# Fitting a minibinder to an HTH arsR-type domain-containing protein

The surface that this binder covers is mostly helical, a long run of hydrophobic side chains bordered by charged ones. It belongs to an HTH arsR-type domain-containing protein, and the binder is a three-helix miniprotein of 77 residues. Every structure and outcome here is computed, and none rests on a binding measurement.

Target sequence: MAQLSNFEILADPSRRRIVEALRAGEQPVNDIVKQAGIHQSGVSRHLGVLQRSGFVSVRPDGQRRLYALRPEPFRELEAWLDTYRNLWEARLDRFDAALVRRTSPPIHKEETDQ

Starting binder sequence: SVEERRKPMVTFLADMVLVWRWLLDARARAGLGSDRNPYTRSLKRLYRDGKDAYDVLANPENYTEEELEEYLDILEL

Structure prediction before any mutation:
């Protein structure tokens, strides 16, 4: 699902640092590298992932490329959070209640199947 | 099977918890981190409880198959 894909993309801390760098506006790779504090080869790989997933766009500017955030995936994530916030809170409350209602202690199931 | 359901849920919870933590940190940097803000409180609860759910499912040896099935049923709704 698109919302699950957005979580996967943003779960990587390097990709989050790149997103944070791009909040200031369009930037070429060299400025993103400096601002994110990540090795240049890693930044290029992550920008590829972000571009293919729709999180960034690229625009030529002379002999360089400028990367910018696209707002649509962030709007989708925000809308998902707003729509499902109460649902997830209810799921997690029920989950916690199920844990509390356990009548026996956790069973440790290691390699001993005998 | 429980394992086929559990493993993707563990991955999904791990991803969500990290993103929720990042959103909390971003809100704090923007001056929106106060517990008086209902959205901030909701994110804090989601992060805390999501991390607890992750920890339960990531340690399946502590639970029976029936318990894990119940937990997965709850979380997959």
């Amino acid at each position: 699902m698109a919302q699950l894909s957005n979580f996967e993309i943003l779960a990587d801390p390097s990709r989050r640092r790149i997103v944070e760098a791009l909040r200031a506006g369009e930037q070429p790779v060299n400025d993103i590298v400096k601002q994110a504090g990540i090795h240049q080869s890693g930044v290029s790989r992550h920008l590829g992932v972000l571009q293919r997933s729709g999180f960034v766009s690229v625009r030529p500017d002379g002999q360089r490329r400028l990367y910018a955030l696209r707002p649509e995936p962030f709007r989708e994530l925000e809308a998902w959070l707003d729509t499902y916030r109460n649902l997830w809170e209810a799921r997690l409350d029920r989950f916690d209640a199920a844990l509390v209602r356990r009548t026996s202690p956790p069973i440790h199931k290691e390699e001993t199947d005998q | 099977s429980v394992e086929e359901r559990r493993k993707p849920m563990v991955t999904f919870l791990a991803d969500m918890v990290l993103v929720w933590r990042w959103l909390l940190d971003a809100r704090a940097r923007a001056g929106l981190g106060s517990d008086r803000n209902p959205y901030t409180r909701s994110l804090k609860r989601l992060y805390r409880d999501g991390k607890d759910a992750y920890d339960v499912l990531a340690n399946p040896e502590n639970y029976t198959e029936e318990e894990l099935e119940e937990y997965l049923d709850i979380l997959e709704l």

In the starting model, the binder's first helix lies against target residues including F7, A11 and L81. Its second helix follows the target from R85 to L99, and its third meets target F95 and R102. Each round mutates the best design so far and is compared with it.

## Along the second and third helices

What happens with L to F at position 46, Y to R at position 71 and E to L at position 76? The variant is predicted to bind worse, so the starting design stays. In that design, binder L46 rests on target W88 and E89, binder Y71 covers target F95, A98 and L99, and binder E76 only grazes target R91. The variant cannot be placed reliably on the target. Bringing a charge to the hydrophobic patch under position 71 is a plausible cost, but the three mutations cannot be separated.

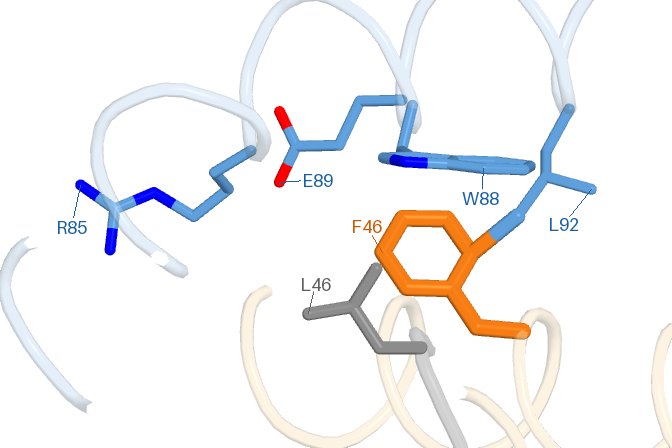
L to F at position 46, with the old side chain in gray, the new one in orange and target R85, W88, E89 and L92 in blue. These views use one predicted model apiece and draw its polar contacts as dashes; the description keeps to bonds found in a majority of the models.

How does R to D at position 45 fare on its own? It is disfavored by the calculation and is dropped. Binder R45 forms a salt bridge with target E89. There is no dependable model of the new complex, but aspartate would presumably turn that attraction into repulsion.

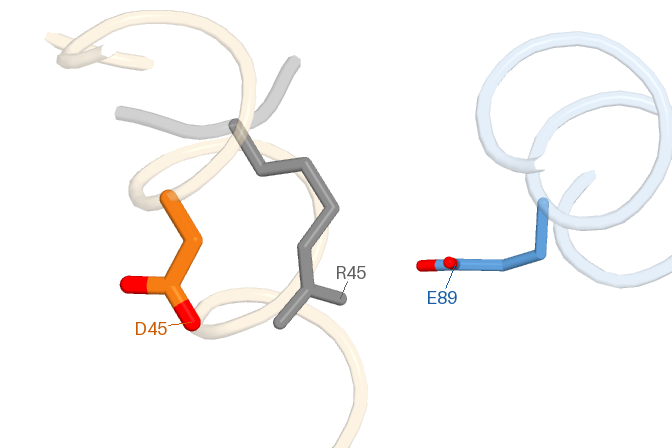
R to D at position 45, beside target E89.

## The middle of the interface and its flanks

What comes of pairing L to I at position 23 with G to F at position 50? This design is predicted to bind far better and becomes the best design so far. Binder L23 touches target L81, whereas I23 sits against target L77 and E78. On the second helix, binder G50 hardly reaches target L92, while F50 lies against both W88 and L92.

An aromatic ring plausibly fills space that glycine leaves empty, although neither mutation is tested alone. Contacts shift elsewhere too: binder R21 takes over from R29 in the salt bridge to target E20, and binder V19 leaves target F7.

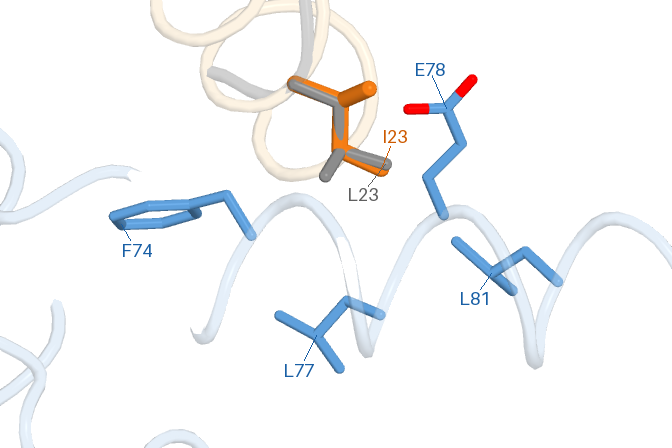
L to I at position 23 near target F74, L77, E78 and L81, with the old binder superimposed on the new complex.

Where do R to H at position 27, E to Q at position 67 and E to G at position 70 lead? The result is expected to be a far weaker binder and is set aside. Each original residue makes a salt bridge: binder R27 with target E78, binder E67 with target R102, and binder E70 with target R101. In the variant, H27 hydrogen-bonds to its partner, Q67 merely brushes its own, and G70 has no lasting contact. The lost charge pairs may together explain the drop, and glycine may also loosen the third helix.

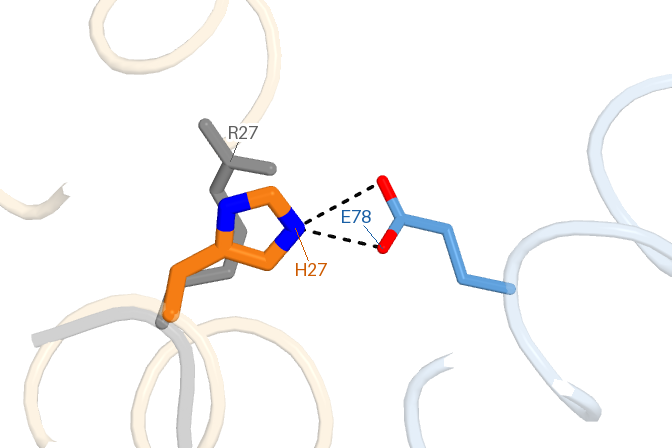
R to H at position 27, beside target E78.

What about R to A at position 27, V to A at position 56 and N to Y at position 62? Together they are predicted to weaken binding greatly, and none is kept. Beforehand, binder R27 pairs with target E78, binder V56 nestles against target F95 and L99, and binder loop residue N62 has a backbone hydrogen bond with target R102. The variant's placement is uncertain, so the cause can only be inferred: the alanines would remove a salt bridge and thin out a hydrophobic contact.

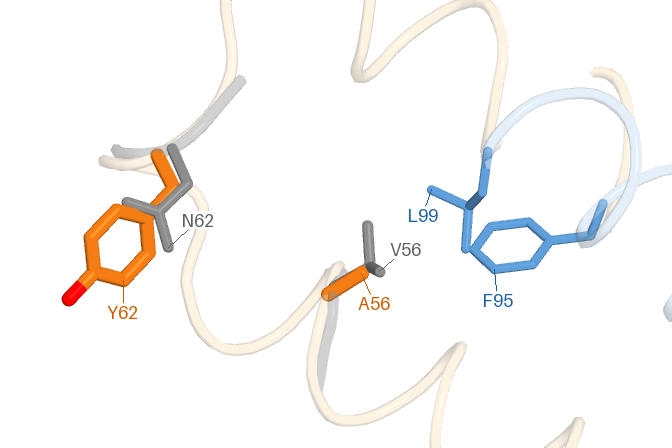
N to Y at position 62 and V to A at position 56, with target F95 and L99 and the variant overlaid on the earlier complex.

## Around the first helix

How does the design respond to D to I at position 15? It is predicted to bind better, and the mutation carries forward. Binder D15 has no stable target contact in the best design so far, whereas I15 meets target F7 and L10. A branched hydrocarbon probably suits these nonpolar neighbors better than a carboxylate, which is costly to take out of water. Nearby, binder T11 gains target A11 and binder F12 gains target F7 and W80, while binder W22 loses target L10, R16 and V19.

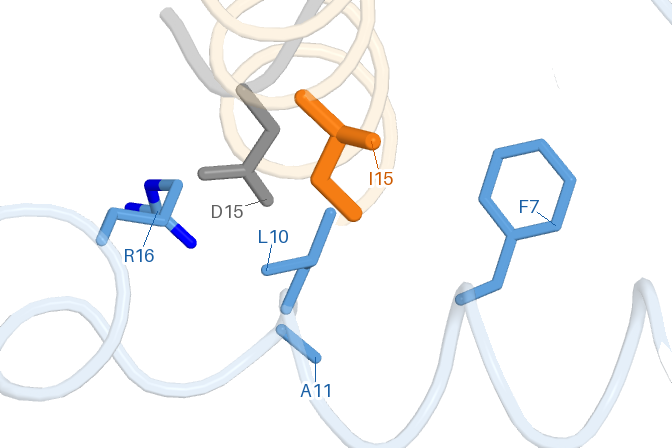
D to I at position 15, with target F7, L10, A11 and R16.

What follows from W to V at position 22, D to R at position 52 and L to N at position 77? The combination is favored by the calculation and becomes the best design so far. Binder W22 lies on target P71, F74 and R75, while the smaller V22 fits against target R23, L69 and F74. Binder D52 has no regular partner, but R52 forms a salt bridge with target D96 and leans on L99.

At the binder's end, N77 gives up the backbone hydrogen bond that L77 makes with target R91. Binder V19, though unchanged, now reaches target F74 and E78. A better-seated first helix and the new charge pair could each contribute.

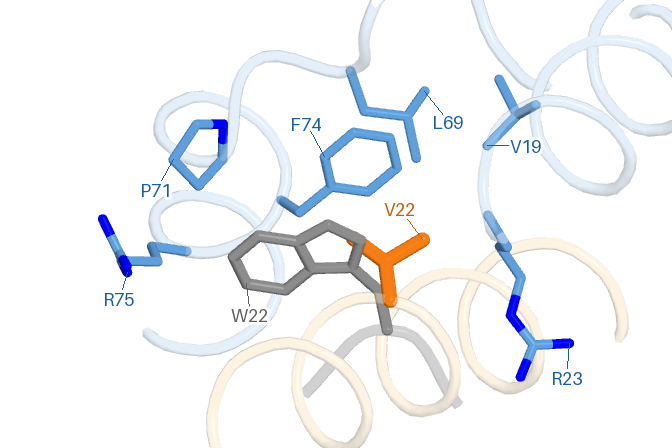
W to V at position 22, among target V19, R23, L69, P71, F74 and R75.

What is the effect of V to M at position 19, W to L at position 20 and Y to R at position 39? They are predicted to strengthen binding, and all three are kept. Binder M19 retains valine's contacts with target F74, L77 and E78 and extends to L81, from which position 20 largely withdraws as tryptophan becomes leucine. The long, flexible methionine may be taking over that surface.

On the second helix, the hydrogen bond from binder Y39 to target E78 gives way to salt bridges from R39 to target E78 and D82, despite the nearby positive charge of target R85. This round alone cannot say which change matters most.

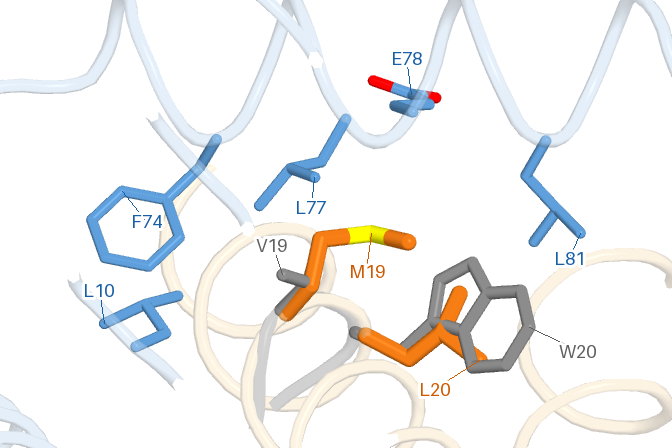
V to M at position 19 and W to L at position 20, with target L10, F74, L77, E78 and L81.

What does V to I at position 22 do? Predicted binding is about the same, so valine stays. Both side chains touch target R23, L69 and F74, which suggests that the site has room for an extra carbon but offers it no new partner.

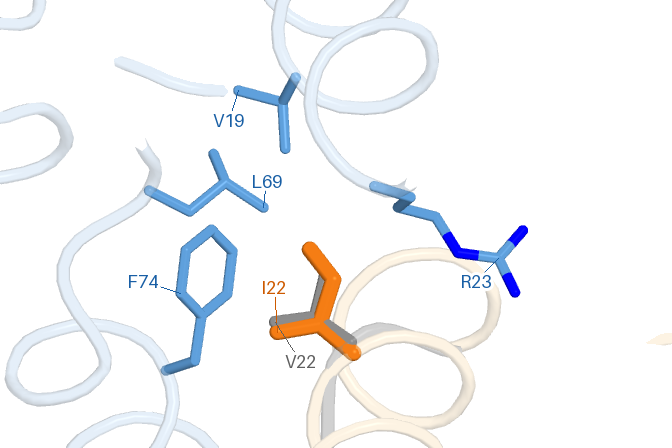
V to I at position 22, with target V19, R23, L69 and F74.

## The second helix, the loop and the third helix

How does a charge reversal, R to E at position 39, turn out? It is neither favored nor disfavored by the calculation, and arginine remains. Binder E39 loses the salt bridges to target E78 and D82 and finds no steady replacement. Those bridges apparently add little, perhaps because water competes for them and target R85 repels the arginine. That points toward positions 19 and 20 as the likelier source of the gain when R39 is introduced.

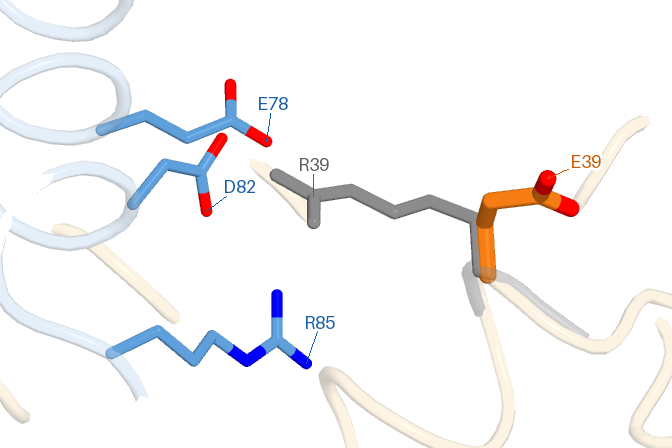
R to E at position 39, with target E78, D82 and R85.

And a reversal in the other direction, D to K at position 49? The variant is expected to bind about equally well and is not adopted. Binder D49 sits close to the like charges of target D93 and D96, while K49 forms a salt bridge with D93. Both side chains rest on target L92. The charge match looks better, and the contacts do not explain why it brings no gain.

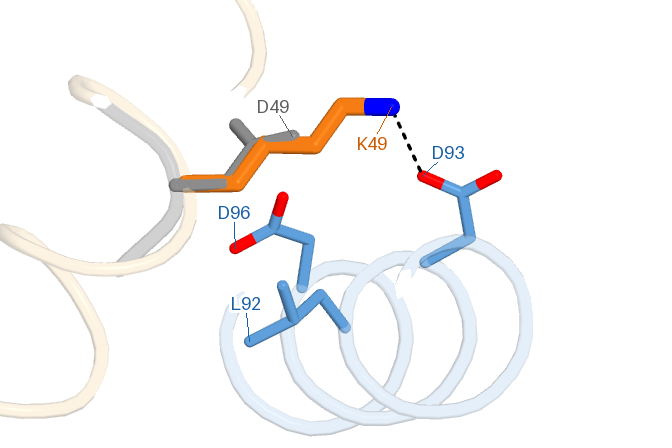
D to K at position 49, with target L92, D93 and D96.

What does the calculation make of I to V at position 74? It predicts essentially unchanged binding, and isoleucine stays. On the third helix, binder I74 contacts target R91, R94 and F95, and V74 keeps the latter two. The extra reach to R91 seems dispensable.

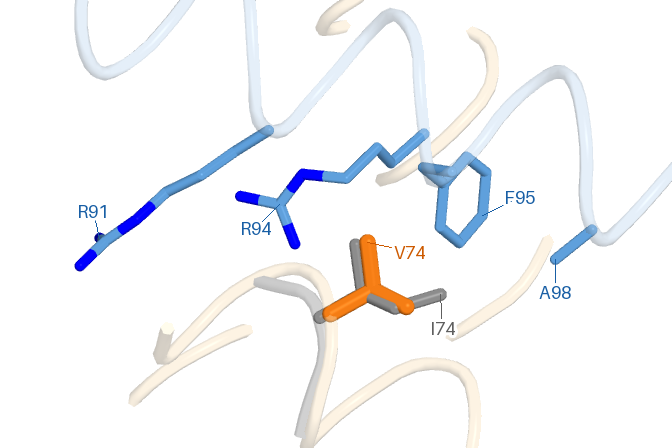
I to V at position 74, with target R91, R94, F95 and A98.

What happens when T to M at position 11 accompanies N to Q at position 62? The pair is predicted to bind much as before and is not carried forward. On the first helix, binder M11 touches target A11 just as threonine does. In the loop, binder Q62 preserves the backbone hydrogen bond with target R102, meets target P106 and bonds backbone to backbone with target I107. These additions lie toward the target's tail, where flexibility may limit their worth.

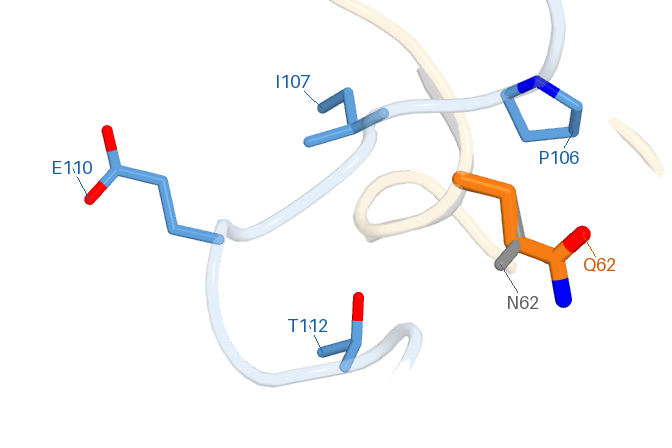
N to Q at position 62, with target P106, I107, E110 and T112.

## The charged borders

How does a neutral amide, R to N at position 39, compare? The calculation has no clear preference, so the best design so far stands. Binder N39 holds no lasting target contact in place of arginine's bridges to target E78 and D82. As with glutamate, losing them appears to cost little.

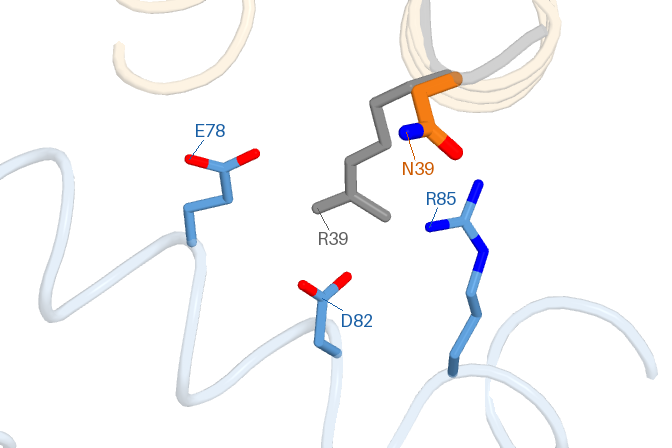
R to N at position 39, with target E78, D82 and R85.

What results from R to Q at position 52, D to N at position 55 and E to D at position 70? Binding is predicted to stay about level, and the mutations are left behind. By now binder R52 touches target L99 without a steady bridge to D96, while Q52 keeps L99 and hydrogen-bonds to D96. Position 55 has no settled partner in either form. The shorter binder D70 loses the salt bridge to target R101, so that bridge is either minor or compensated here.

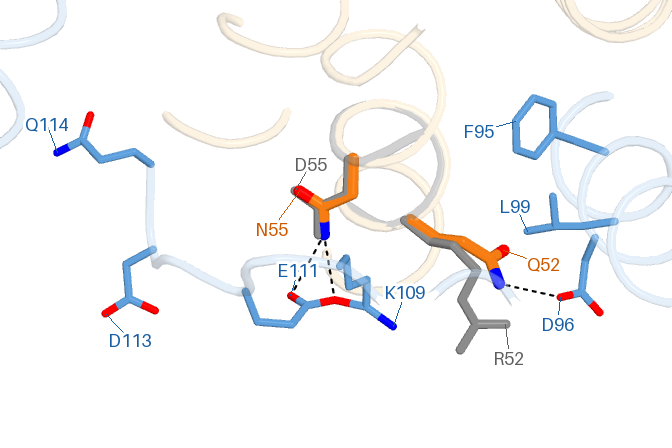
R to Q at position 52 and D to N at position 55, with target residues including F95, D96 and L99.

How do A to G at position 14 and R to K at position 39 fare together? This is expected to be a binder of similar strength, and neither mutation is kept. Binder A14 rests against target R16, which G14 scarcely reaches. Binder K39 still pairs with target E78 but no longer with D82, in keeping with the tolerance already seen at this position.

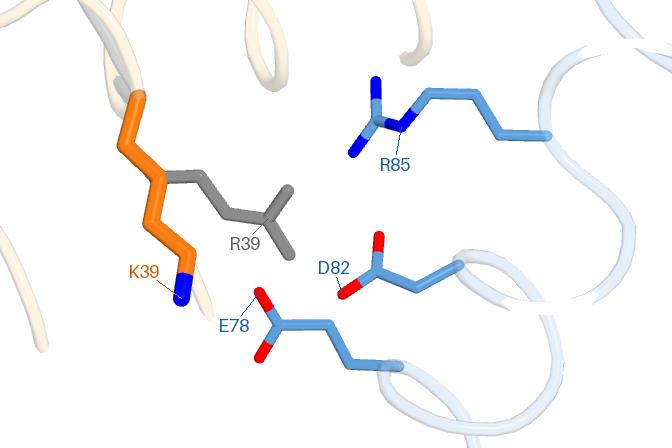
R to K at position 39, with target E78, D82 and R85.

What about L to E at position 18, on the first helix? It is predicted to leave binding about where it is, and leucine stays. Binder L18 lies across target R16, V19 and E20. Binder E18 loses the first of these but hydrogen-bonds to the backbone of target E20, close to that residue's negative charge. Binder I15 also picks up target A11, so gains and losses may cancel.

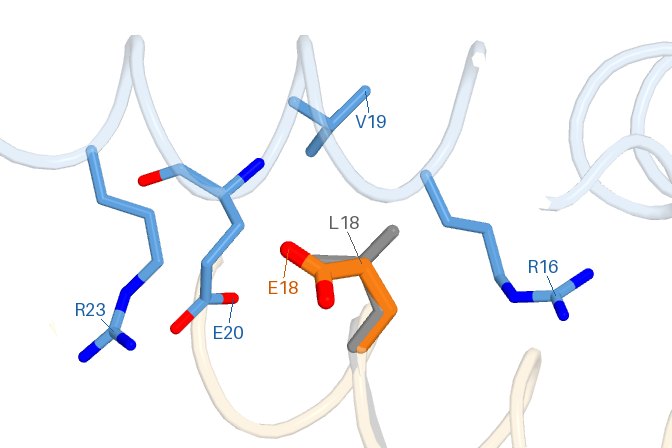
L to E at position 18, with target R16, V19, E20 and R23.

What does R to Q at position 52 do by itself? The variant is predicted to bind about as well, so arginine is retained. Both side chains lean on target L99, and glutamine adds a hydrogen bond to target D96. A positive charge therefore seems unnecessary here.

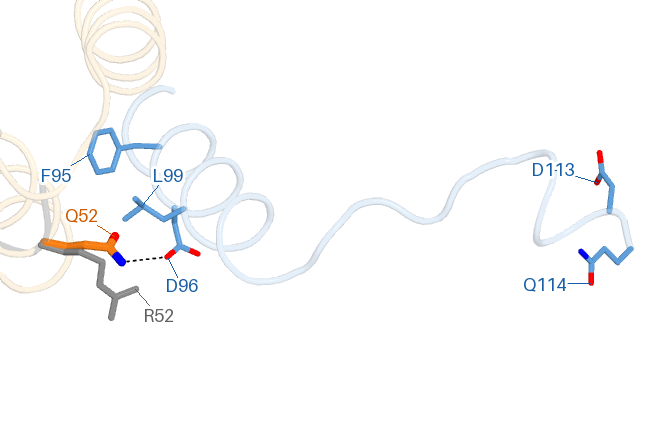
R to Q at position 52, with target F95, D96, L99, D113 and Q114.

## The interface as a whole

The best design overall comes from the eighth round and is predicted to bind far better than the start. It differs by carrying I15, M19, L20, V22, I23, R39, F50, R52 and N77.

Its sequence is: SVEERRKPMVTFLAIMVLMLRVILDARARAGLGSDRNPRTRSLKRLYRDFKRAYDVLANPENYTEEELEEYLDILEN

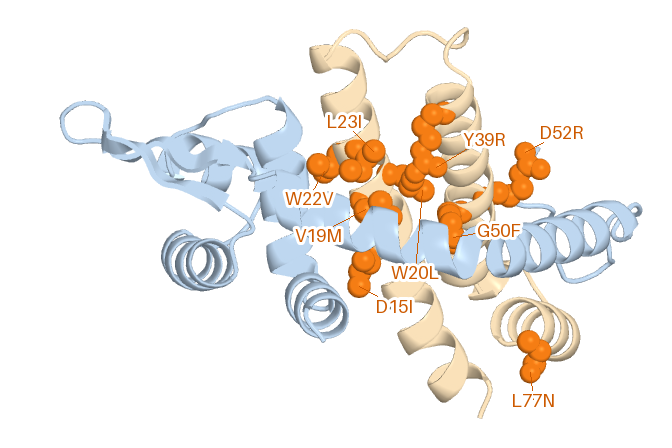
The whole final complex, with the target in pale blue, the binder in pale orange and side chains that differ from the start as orange spheres.

The predictions favor hydrophobic side chains that reach the target's nonpolar surface. On the binder's first helix, that means I15 against target F7 and L10, a long M19 across target F74, L77 and L81, and branched aliphatic residues at positions 22 and 23 beside target F74. On the second, it means an aromatic F50 against target L81, W88 and L92. Only the gain from I15 is shown by a single mutation. Farther along, binder V56, Y71 and I74 surround target F95, with valine also accepted at position 74.

Charge matters unevenly. The predictions favor avoiding aspartate at position 45 and preserving binder R27, E67 and E70 as a group, while positions 18, 39, 49 and 52 tolerate a change of charge. Combinations that put arginine at position 71 or alanine at position 56 are disfavored. Overall, the calculation favors keeping the hydrophobic surface covered, and it gives little reward for further polar contacts at the edges.